Rpo4 minibinder: mutation notes, round by round

The target is the RNA polymerase subunit Rpo4 from a Candidatus Woesearchaeota archaeon. Every structure and every verdict on binding below is computed; none of it has been measured at the bench.

Target sequence, Rpo4: MTTKPKIIEDHEISMVELASEIANIKKRDGELNFRAQKTEEYLSQFIMFKPKDADEIKQKILKLNIPRMKESYIIKILDLMPKSLEELRVIFQSYTITISDDNLKKILDILNEYLPQKKK
Starting binder, an 87-residue minibinder and the first working design: SEREERRRAIRELRRRLREQKREGKGDRDELMDIADQAAELAADADDAEFLALLDLLADMLRFARETGNIILQDRVLRIFREAARNQ

Predicted complex (target, then binder):
């Protein structure tokens, strides 16, 4: 009887990828409208990874071969940048996927490889 | 006027957020409601209102990151992403 709400996957892209798309529009058109400009300015404050690093993190996590892992979950991890196993568990609770503590630690270790100083 | 009422609603959201910050981590349901109402107000906002709502959401995102509130952080980021894609 229960119909699970479908996760709306309108080809969700990472915040890093979205910021890159906005930058390309600005370069192509020479400007952004007011709202796009302000949105881009705020988004830039929250980007934690360079596009190349984000892609490398994604590939490393995929190579862990975690059962039921989806690329969309990895995009969420990149956007939320969990700092602890507890925070990482919260992310996966939303998806009702079960991941071993060993795999959670591996994911966190991968993220930490790309953080120079654990700065916000 | 309708515009004045909308701007009053935005100021009320700011007041509610300030109150939540004084309570340490704040109440999770209240913070989610603030974010959801901000998203609703953004739909028909003029430019000044839109900027005020972006500023509120950014402040909420910083608060969520500082307090480890993953669920709120996710909600606010989704709102930012939708706002960006609609431009």
């Amino acid at each position: 009887m229960t119909t699970k709400p479908k996760i709306i996957e309108d080809h969700e892209i990472s915040m890093v990828e979205l910021a890159s798309e906005i930058a390309n529009i600005k370069k192509r058109d020479g400007e952004l409208n007011f709202r796009a400009q302000k949105t881009e300015e705020y988004l830039s404050q929250f980007i934690m990874f360079k596009p190349k690093d984000a892609d490398e993190i994604k590939q490393k996590i995929l190579k862990l071969n975690i059962p039921r892992m989806k690329e969309s979950y990895i995009i969420k991890i990149l956007d939320l940048m969990p700092k602890s196993l507890e925070e990482l568990r919260v992310i996966f609770q939303s998806y009702t996927i079960t991941i071993s503590d060993d795999n959670l630690k591996k994911i966190l270790d991968i993220l930490n490889e790309y953080l120079p100083q654990k700065k916000k | 006027s309708e515009r004045e009422e909308r701007r009053r609603a935005i100021r009320e959201l700011r007041r509610r957020l300030r109150e939540q910050k004084r309570e340490g981590k704040g109440d999770r349901d209240e913070l989610m409601d603030i974010a959801d109402q901000a998203a609703e107000l953004a739909a028909d906002a003029d430019d000044a209102e839109f900027l005020a709502l972006l500023d509120l959401l950014a402040d909420m995102l910083r608060f969520a990151r500082e307090t480890g509130n993953i669920i709120l952080q996710d909600r606010v980021l989704r709102i930012f992403r939708e706002a960006a894609r609609n431009q």

Round 1 makes two mutations together, D47I and I70N. The double variant probably binds the target about as well as the start, so the working design stays unchanged. In the working design, Asp47, early in the binder's third helix, lies against the target's Phe34 and forms a salt bridge with its Arg35. Ile70, near the start of the fourth helix, sits on the target's Leu80, Glu87 and Val90. The new Ile47 keeps Phe34 but cannot pair with Arg35, and Asn70 touches only Lys76. The modelled pose also shifts, bringing the binder's Leu61 and Gln73 onto the target's Met15. Those new contacts may offset the lost ones, but with two mutations and a moved binder, the contributions cannot be separated.

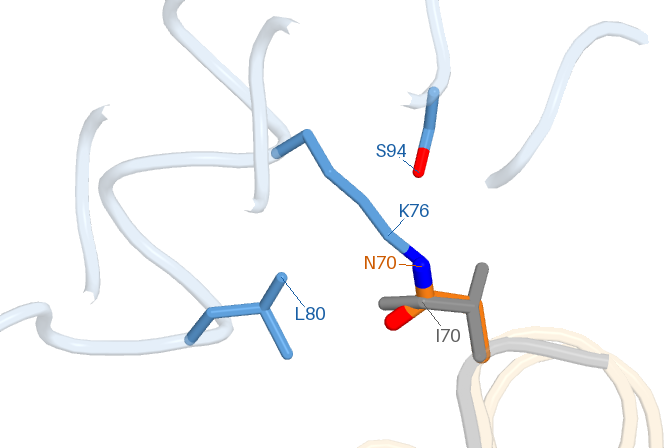
Close-up of I70N with the target's Lys76, Leu80 and Ser94, the old binder laid onto the new pose; the old side chain is gray, the new one orange and the target's residues blue. In every panel, a dashed line is a polar contact in that particular model; the discussion ignores those that don't recur across predictions.

Round 2 tries E49D, in the third helix. The mutation seems not to matter for predicted binding, and the working design is kept. Glu49 has no steady contact with the target, and neither does Asp49. The swap shortens the side chain by one carbon and keeps its negative charge. A conservative change at a position that does not touch the target would be expected to do little, and that is what the model shows.

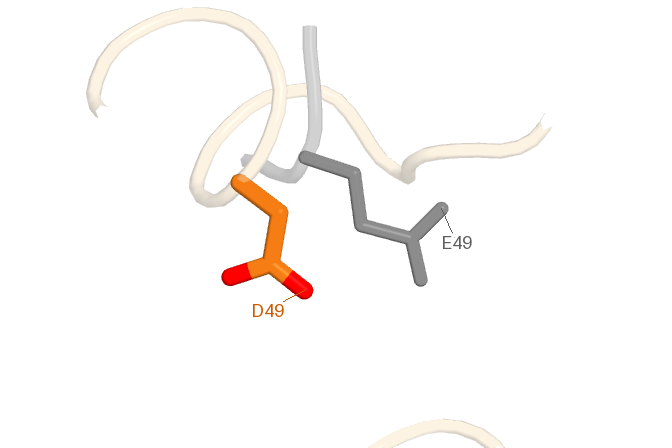
Close-up of E49D, where no target residue is close enough to be drawn.

Round 3 tests G68H, in the loop between the third and fourth helices. Set against the working design, the predicted result is parity, and G68H is not carried forward. Gly68 only grazes the target's Glu87, and His68 does no more than that, despite being much larger. Elsewhere, the binder's Phe80 trades the target's Leu43 for Phe46, one hydrophobic neighbor for another. The added ring probably finds too little to hold at the edge of the interface to change the outcome.

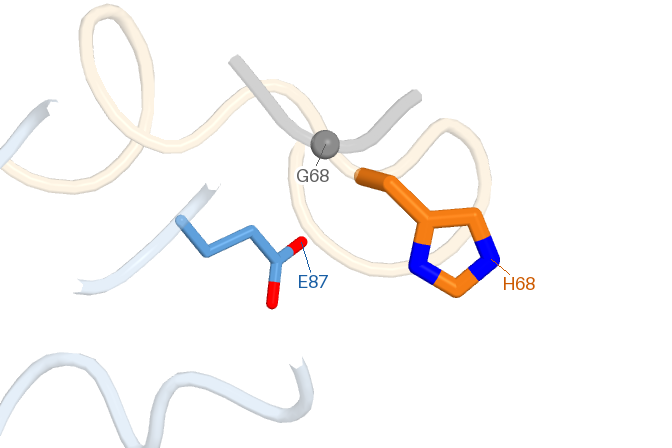
Close-up of G68H with the target's Glu87.

Round 4 returns to position 70 with I70H. On this prediction, the mutation would make binding no different, so Ile70 stays. The isoleucine's contacts with the target's Leu80, Glu87 and Val90 give way to a single hydrogen bond from His70 to Glu12. The pose shifts as well: Leu61 and Gln73 of the binder reach Met15, while Asp74 gives up its salt bridge with Lys76 and hydrogen-bonds to the backbone of Ile13 instead. A polar contact has replaced a greasy one, and the rearrangement around it may make up the difference.

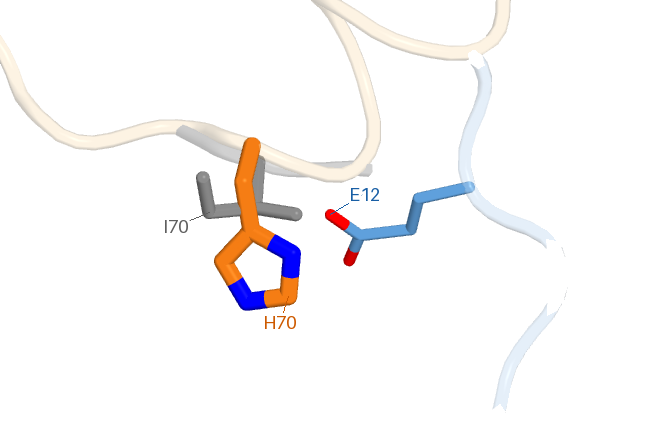
Close-up of I70H with the target's Glu12, the old binder laid onto the new pose.

Round 5 tries I70M at the same position. The I70M variant probably binds the target better, and it becomes the new working design. Met70 keeps all three of the isoleucine's neighbors, Leu80, Glu87 and Val90, and adds the target's Pro82 and Ile91. No other contact changes are seen, so the comparison is unusually clean. Methionine is longer than isoleucine and unbranched, which likely lets it reach more of this mostly hydrophobic patch.

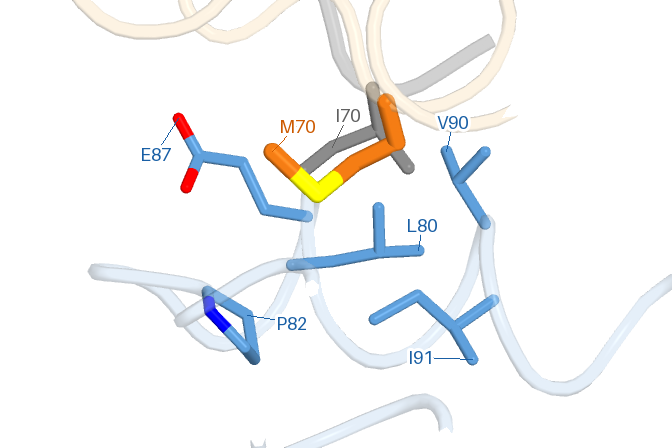
Close-up of I70M with the target's Leu80, Pro82, Glu87, Val90 and Ile91.

Round 6 combines F80M and A84I, one helical turn apart in the fourth helix. The pair seems to help predicted binding, and both mutations are carried forward. Phe80 lies on the target's Tyr42 and Leu43; Met80 keeps only Leu43. Ala84 makes only slight contact with the target, whereas Ile84 packs against Leu18, Ala36, Thr39 and Glu40. Nearby, the binder's Gln87 gains a hydrogen bond to the backbone of Glu31 and a contact with Leu32, and Arg78 reaches Glu12. The larger side chain at 84 plausibly fills space that alanine leaves open, but the mutations arrive together, so neither can be credited alone.

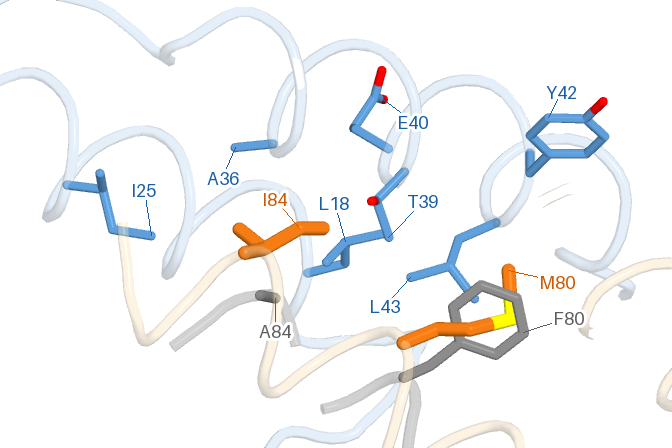
Close-up of F80M and A84I with the target's Leu18, Ile25, Ala36, Thr39, Glu40, Tyr42 and Leu43.

Round 7 makes D74N, in the fourth helix. Measured against the working design, the predicted result is a large loss, and Asp74 is retained. Asp74 forms a salt bridge with the target's Lys76 and rests on Leu80, although the like-charged Glu12 is also near. Asn74 sits against Glu12 and hydrogen-bonds to the backbone of Ile13. The pose shifts, and Met70 lets go of Glu87 and Val90. Asparagine has no charge with which to pair with Lys76, which may be part of the cost. It is unlikely to be all of it, since round 4 lost the same salt bridge, in the earlier working design, at no predicted penalty.

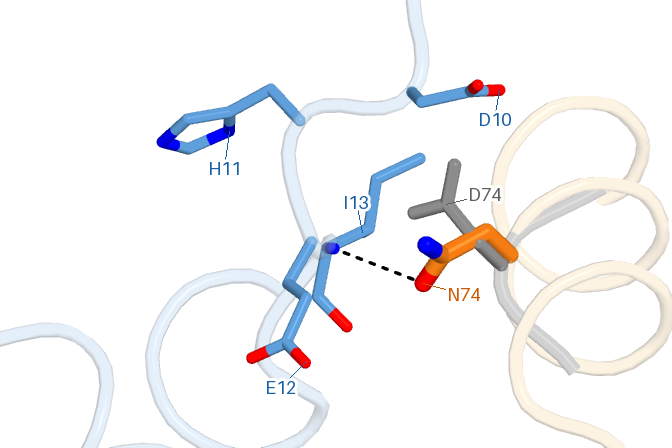
Close-up of D74N with the target's Asp10, His11, Glu12 and Ile13, the old binder laid onto the new pose.

Round 8 pairs G68Q in the loop with R85H near the end of the fourth helix. On this prediction, the pair would make binding weaker, and neither mutation is kept. Gln68 gains contacts: a hydrogen bond to the backbone of the target's Leu80, and packing on Glu87 and Ile91. His85 loses the arginine's contact with Ile13 and only grazes Glu21 and Ile25. As the pose shifts, the binder's Met70 leaves Glu87 and Val90, and Asp47 loses its salt bridge with Arg35. The new loop contacts apparently do not pay for those losses, though the round cannot say which mutation is responsible.

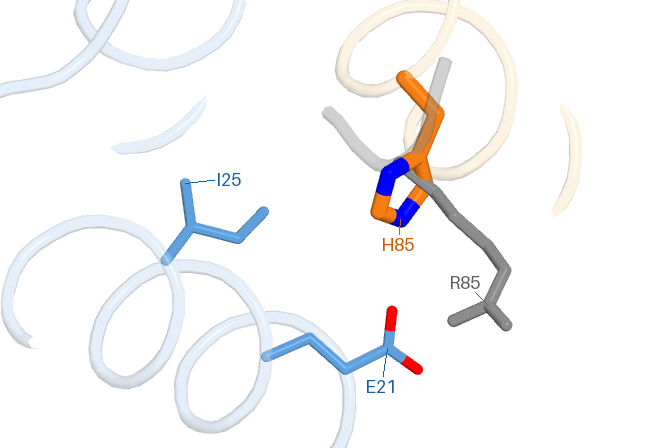
Close-up of R85H with the target's Glu21 and Ile25, the old binder laid onto the new pose.

Round 9 tries R75K, in the fourth helix. The R75K variant probably binds the target about equally well, and the working design stands. Neither Arg75 nor Lys75 has a steady contact with the target. The positive charge is preserved, and the surrounding changes are small: Ile84 of the binder picks up Ile22, and Asp74 is no longer close to Glu12. Swapping one positive side chain for another away from the interface would be expected to be quiet.

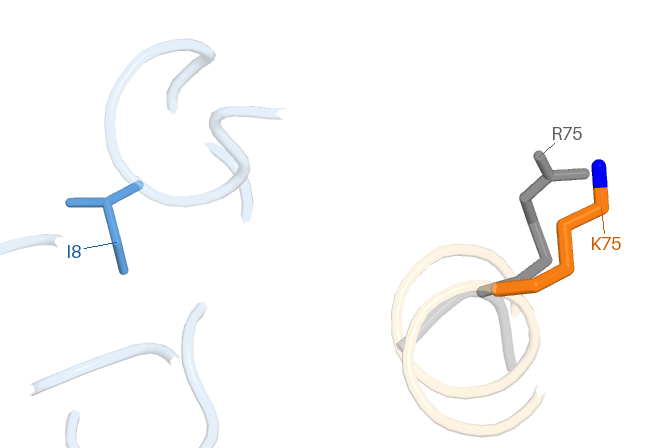
Close-up of R75K with the target's Ile8.

Round 10 makes A42I in the second helix together with I84A in the fourth. The pair seems not to matter for predicted binding, so Ala42 and Ile84 remain. Ile42 gains a hydrogen bond from its own backbone to the target's Arg35, where Ala42 had only slight contact. Ala84 keeps Thr39 but loses Leu18, Ala36 and Glu40, and Gln87 drops its contacts with Glu31 and Leu32. The gain near Arg35 may balance the losses around position 84. Either way, the result is a caution against giving Ile84 full credit for round 6.

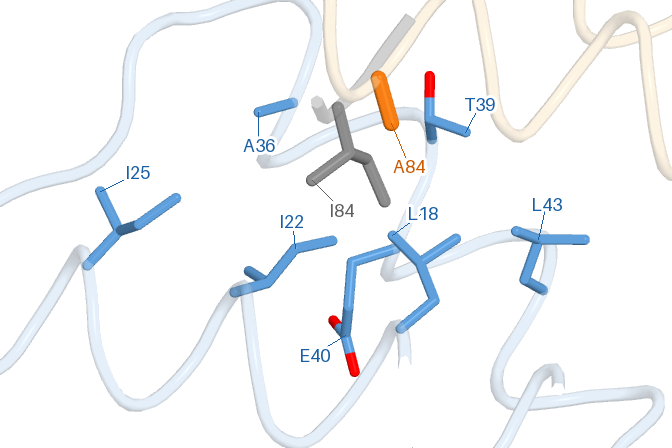
Close-up of I84A with the target's Leu18, Ile22, Ile25, Ala36, Thr39, Glu40 and Leu43.

Round 11 tests Q73H, in the fourth helix. Compared with the working design, the predicted result is a loss, and Gln73 stays. Gln73 both packs on the target's Leu80 and hydrogen-bonds to its backbone. His73 keeps the packing but not the hydrogen bond. Next to it in sequence, Asp74 moves away from Glu12, and a little further back Met70 swaps Glu87 and Val90 for Lys76. Losing that hydrogen bond is a likely contributor, along with the poorer placement of Met70.

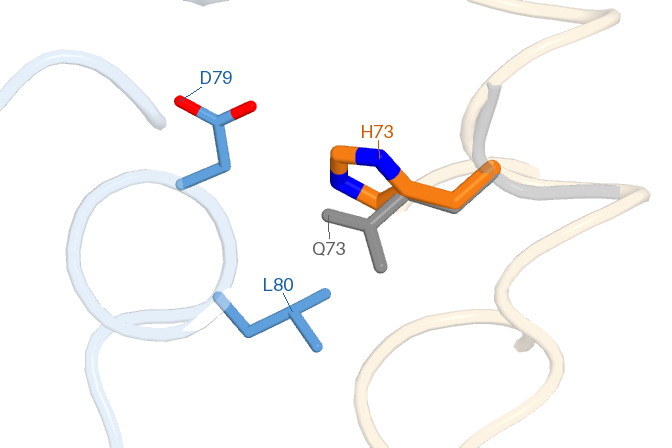
Close-up of Q73H with the target's Asp79 and Leu80, the old binder laid onto the new pose.

Round 12 tries D29N, in the second helix. On this prediction, the mutation would make binding no different, and Asp29 is kept. Neither the aspartate nor the asparagine holds a steady contact with the target. The side chain loses its negative charge with only a slight change in shape, and the interface stays almost as it was. The charge at this position therefore appears to contribute little.

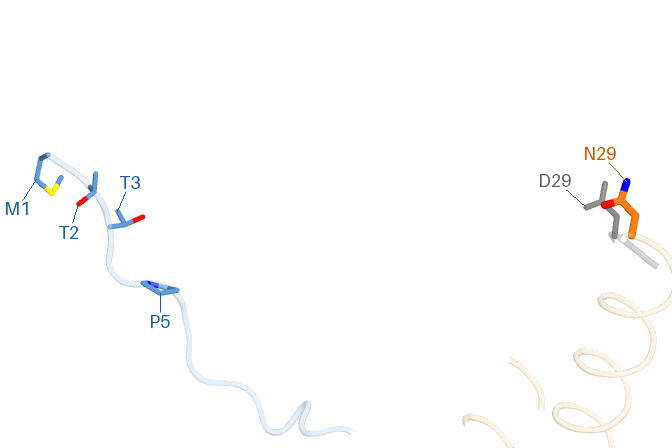
Close-up of D29N with the target's Met1, Thr2, Thr3 and Pro5.

Round 13 makes F50K, in the third helix. The F50K variant probably binds the target much worse, and the working design keeps Phe50. Both side chains pack on the target's Arg35, so the contact survives in name while its chemistry changes. Around it, Ala45 loses its backbone hydrogen bond to Arg35, Asp47 comes away from Phe34, and Leu54 comes away from Lys38. A likely reason is that lysine puts a second positive charge beside Arg35, where the aromatic ring brought none.

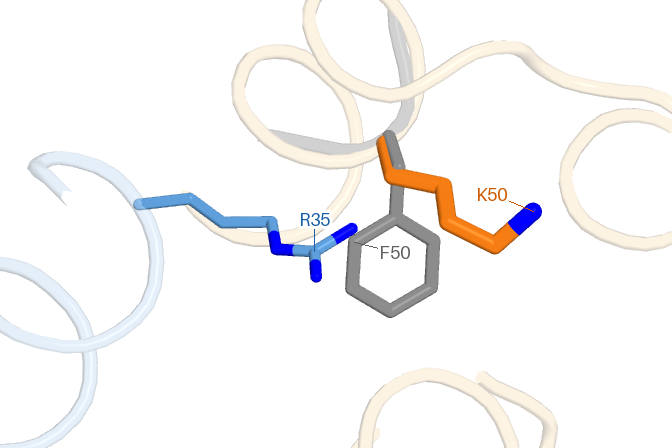
Close-up of F50K with the target's Arg35, the old binder laid onto the new pose.

Round 14 returns to position 29 with D29E. The mutation seems not to matter for predicted binding, and Asp29 again stays. Glu29 is one carbon longer and equally negative, and like the aspartate it has no steady contact with the target. The only changes are elsewhere and minor: Ile84 gains Ile22, and Asp74 is no longer near Glu12. Together with round 12, this suggests a position that tolerates modest changes.

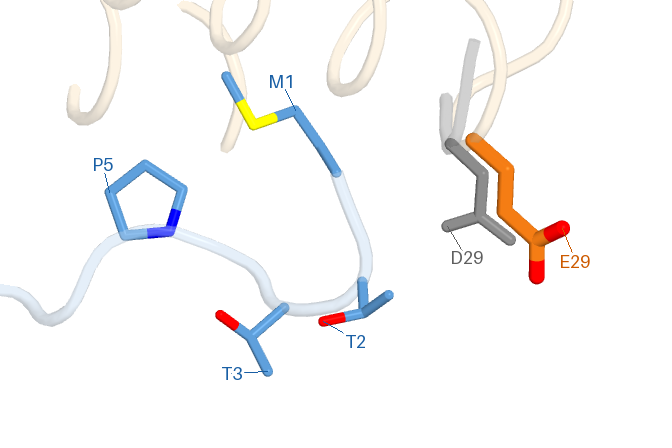
Close-up of D29E with the target's Met1, Thr2, Thr3 and Pro5.

Round 15 tries I71A, in the fourth helix. Set beside the working design, the predicted result is a large loss, and Ile71 is retained. Its direct contacts do not explain this, since Ile71 only brushes the target's Val90 and Ala71 touches nothing steadily. What changes is the pose: Met70 leaves Glu87 and Val90 for Lys76, and Gln73 loses its hydrogen bond to the backbone of Leu80. Alanine is much smaller than isoleucine, so the mutation may loosen the binder's own packing, but the contacts cannot confirm that.

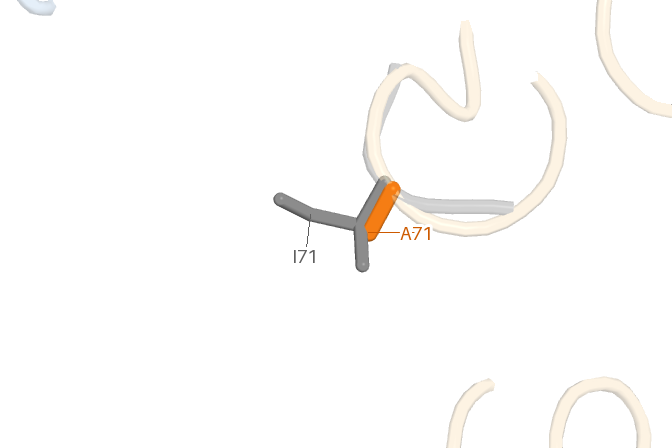
Close-up of I71A, the old binder laid onto the new pose, where no target residue is close enough to be drawn.

Round 16 combines D29A in the second helix with R65M near the end of the third. On this prediction, the pair would make binding weaker, and both are dropped. Position 29 has no steady contact before or after. Arg65 packs on the target's Phe46 and hydrogen-bonds to the backbone of Phe46 and Asp79. Met65 keeps Phe46 and adds Met15 and Leu80, but it cannot make those hydrogen bonds. The pose shifts too, with Met70 and Gln73 losing contacts. The missing hydrogen bonds are a plausible cause, although D29A was not tested alone.

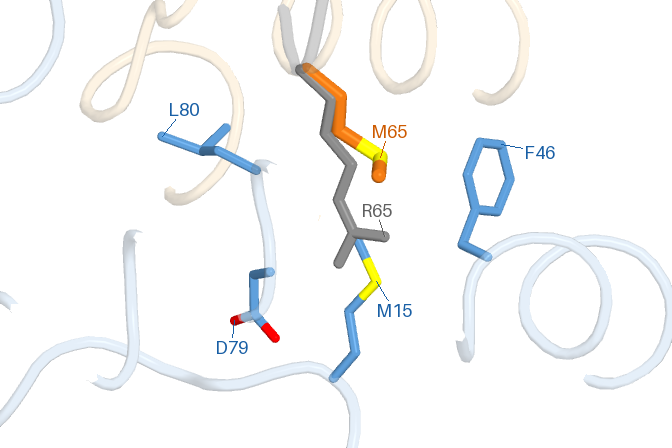
Close-up of R65M with the target's Met15, Phe46, Asp79 and Leu80, the old binder laid onto the new pose.

Round 17 makes I71L and Q73T together in the fourth helix. The double variant probably binds the target much worse, and the working design is unchanged. Leu71 has no steady contact, much like the isoleucine before it. Thr73 loses everything Gln73 had: the packing on Leu80 and the hydrogen bond to its backbone. Met70 also leaves Leu80, Glu87 and Val90. Threonine is shorter than glutamine, which may put Leu80 out of reach, but the share owed to I71L is unknown.

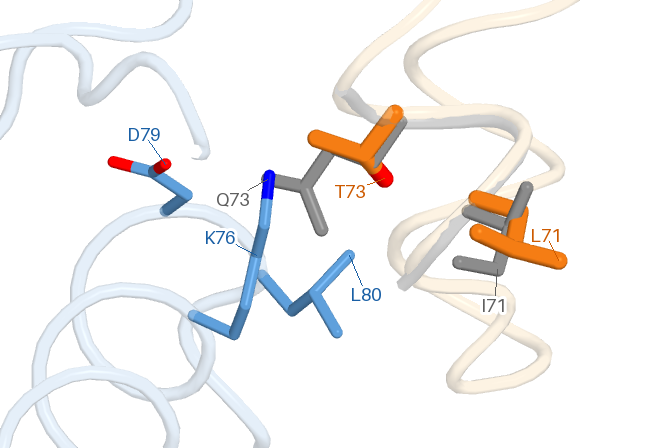
Close-up of I71L and Q73T with the target's Lys76, Asp79 and Leu80, the old binder laid onto the new pose.

Round 18 tests R62S, in the third helix. The mutation seems not to matter for predicted binding, and Arg62 stays in the working design. Arg62 packs on the target's Phe46, while the much smaller Ser62 only grazes it. The rest of the interface hardly changes. Phe46 is also covered by the binder's Leu61 and Arg65, which may be why the loss goes unnoticed.

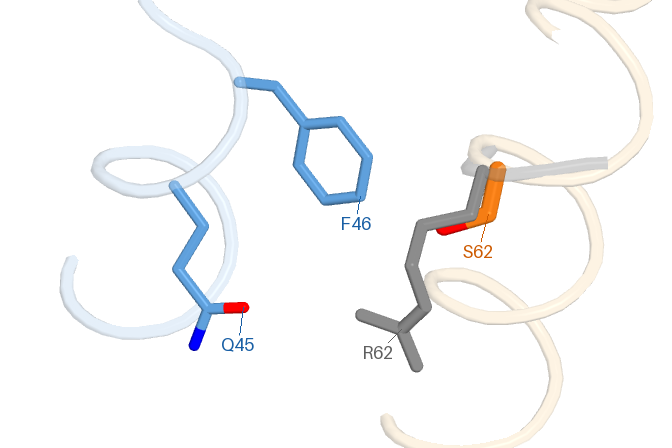
Close-up of R62S with the target's Gln45 and Phe46.

Round 19 returns to position 65 with R65D. Judged against the working design, the predicted result is a large loss, and Arg65 is kept. Asp65 forms a salt bridge with the target's Lys83, but it gives up the packing on Phe46 and the hydrogen bonds to the backbone of Phe46 and Asp79. Further along, Arg81 loses its hydrogen bond to the backbone of Ile13. The shorter, negative side chain probably cannot replace what the long arginine does here, even with a new ionic partner.

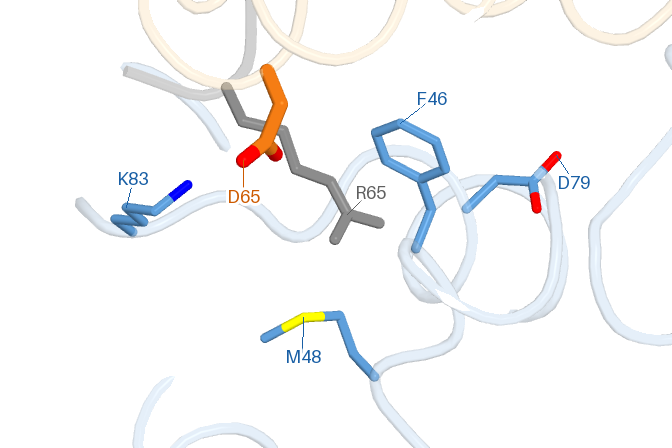
Close-up of R65D with the target's Phe46, Met48, Asp79 and Lys83.

With the last round done, the best design overall is the working design from round 6, which carries I70M, F80M and A84I and is predicted to bind better than the start.

Final binder: SEREERRRAIRELRRRLREQKREGKGDRDELMDIADQAAELAADADDAEFLALLDLLADMLRFARETGNMILQDRVLRIMREAIRNQ

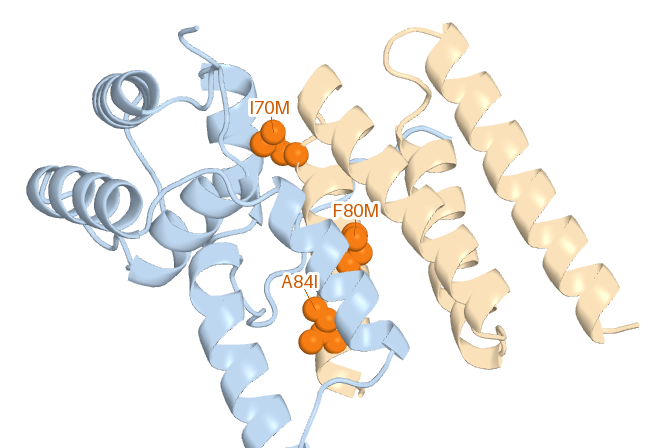
The whole final complex, with the target in pale blue, the binder in pale orange and the side chains that differ from the start shown as orange spheres.

What the predictions favor for this target is a binder that lays two helices, its third and fourth, across a surface of mixed character. Position 70 wants a long, flexible hydrophobic side chain: methionine is the one clear single-mutation gain, while histidine, and asparagine alongside D47I, only match isoleucine. Position 73 favors glutamine, which both packs on the target's Leu80 and hydrogen-bonds to its backbone; histidine is predicted to be worse, and threonine fares badly in a pair. Position 74 favors a negative charge near Lys76, though the salt bridge may not be the whole story.

On the third helix, position 65 favors arginine, which covers Phe46 and hydrogen-bonds to the target's backbone. Aspartate there is predicted to be much worse, and methionine, tested only with D29A, also falls short. Position 50 favors an aromatic ring over a positive charge beside Arg35. Position 71 should keep its isoleucine, even though it hardly meets the target and the reason is uncertain.

Some choices remain open. Methionine at 80 and isoleucine at 84 help as a pair, but alanine at 84 does no predicted harm when Ile42 is also present. Positions 29, 49, 62 and 75 tolerate the single changes tried, so they may be the safer places to adjust other properties. The main things to avoid are extra positive charge near Arg35, short side chains where a long one reaches the target's backbone, and any change that pulls Met70 away from Glu87 and Val90, a shift seen in every losing round except 13 and 19.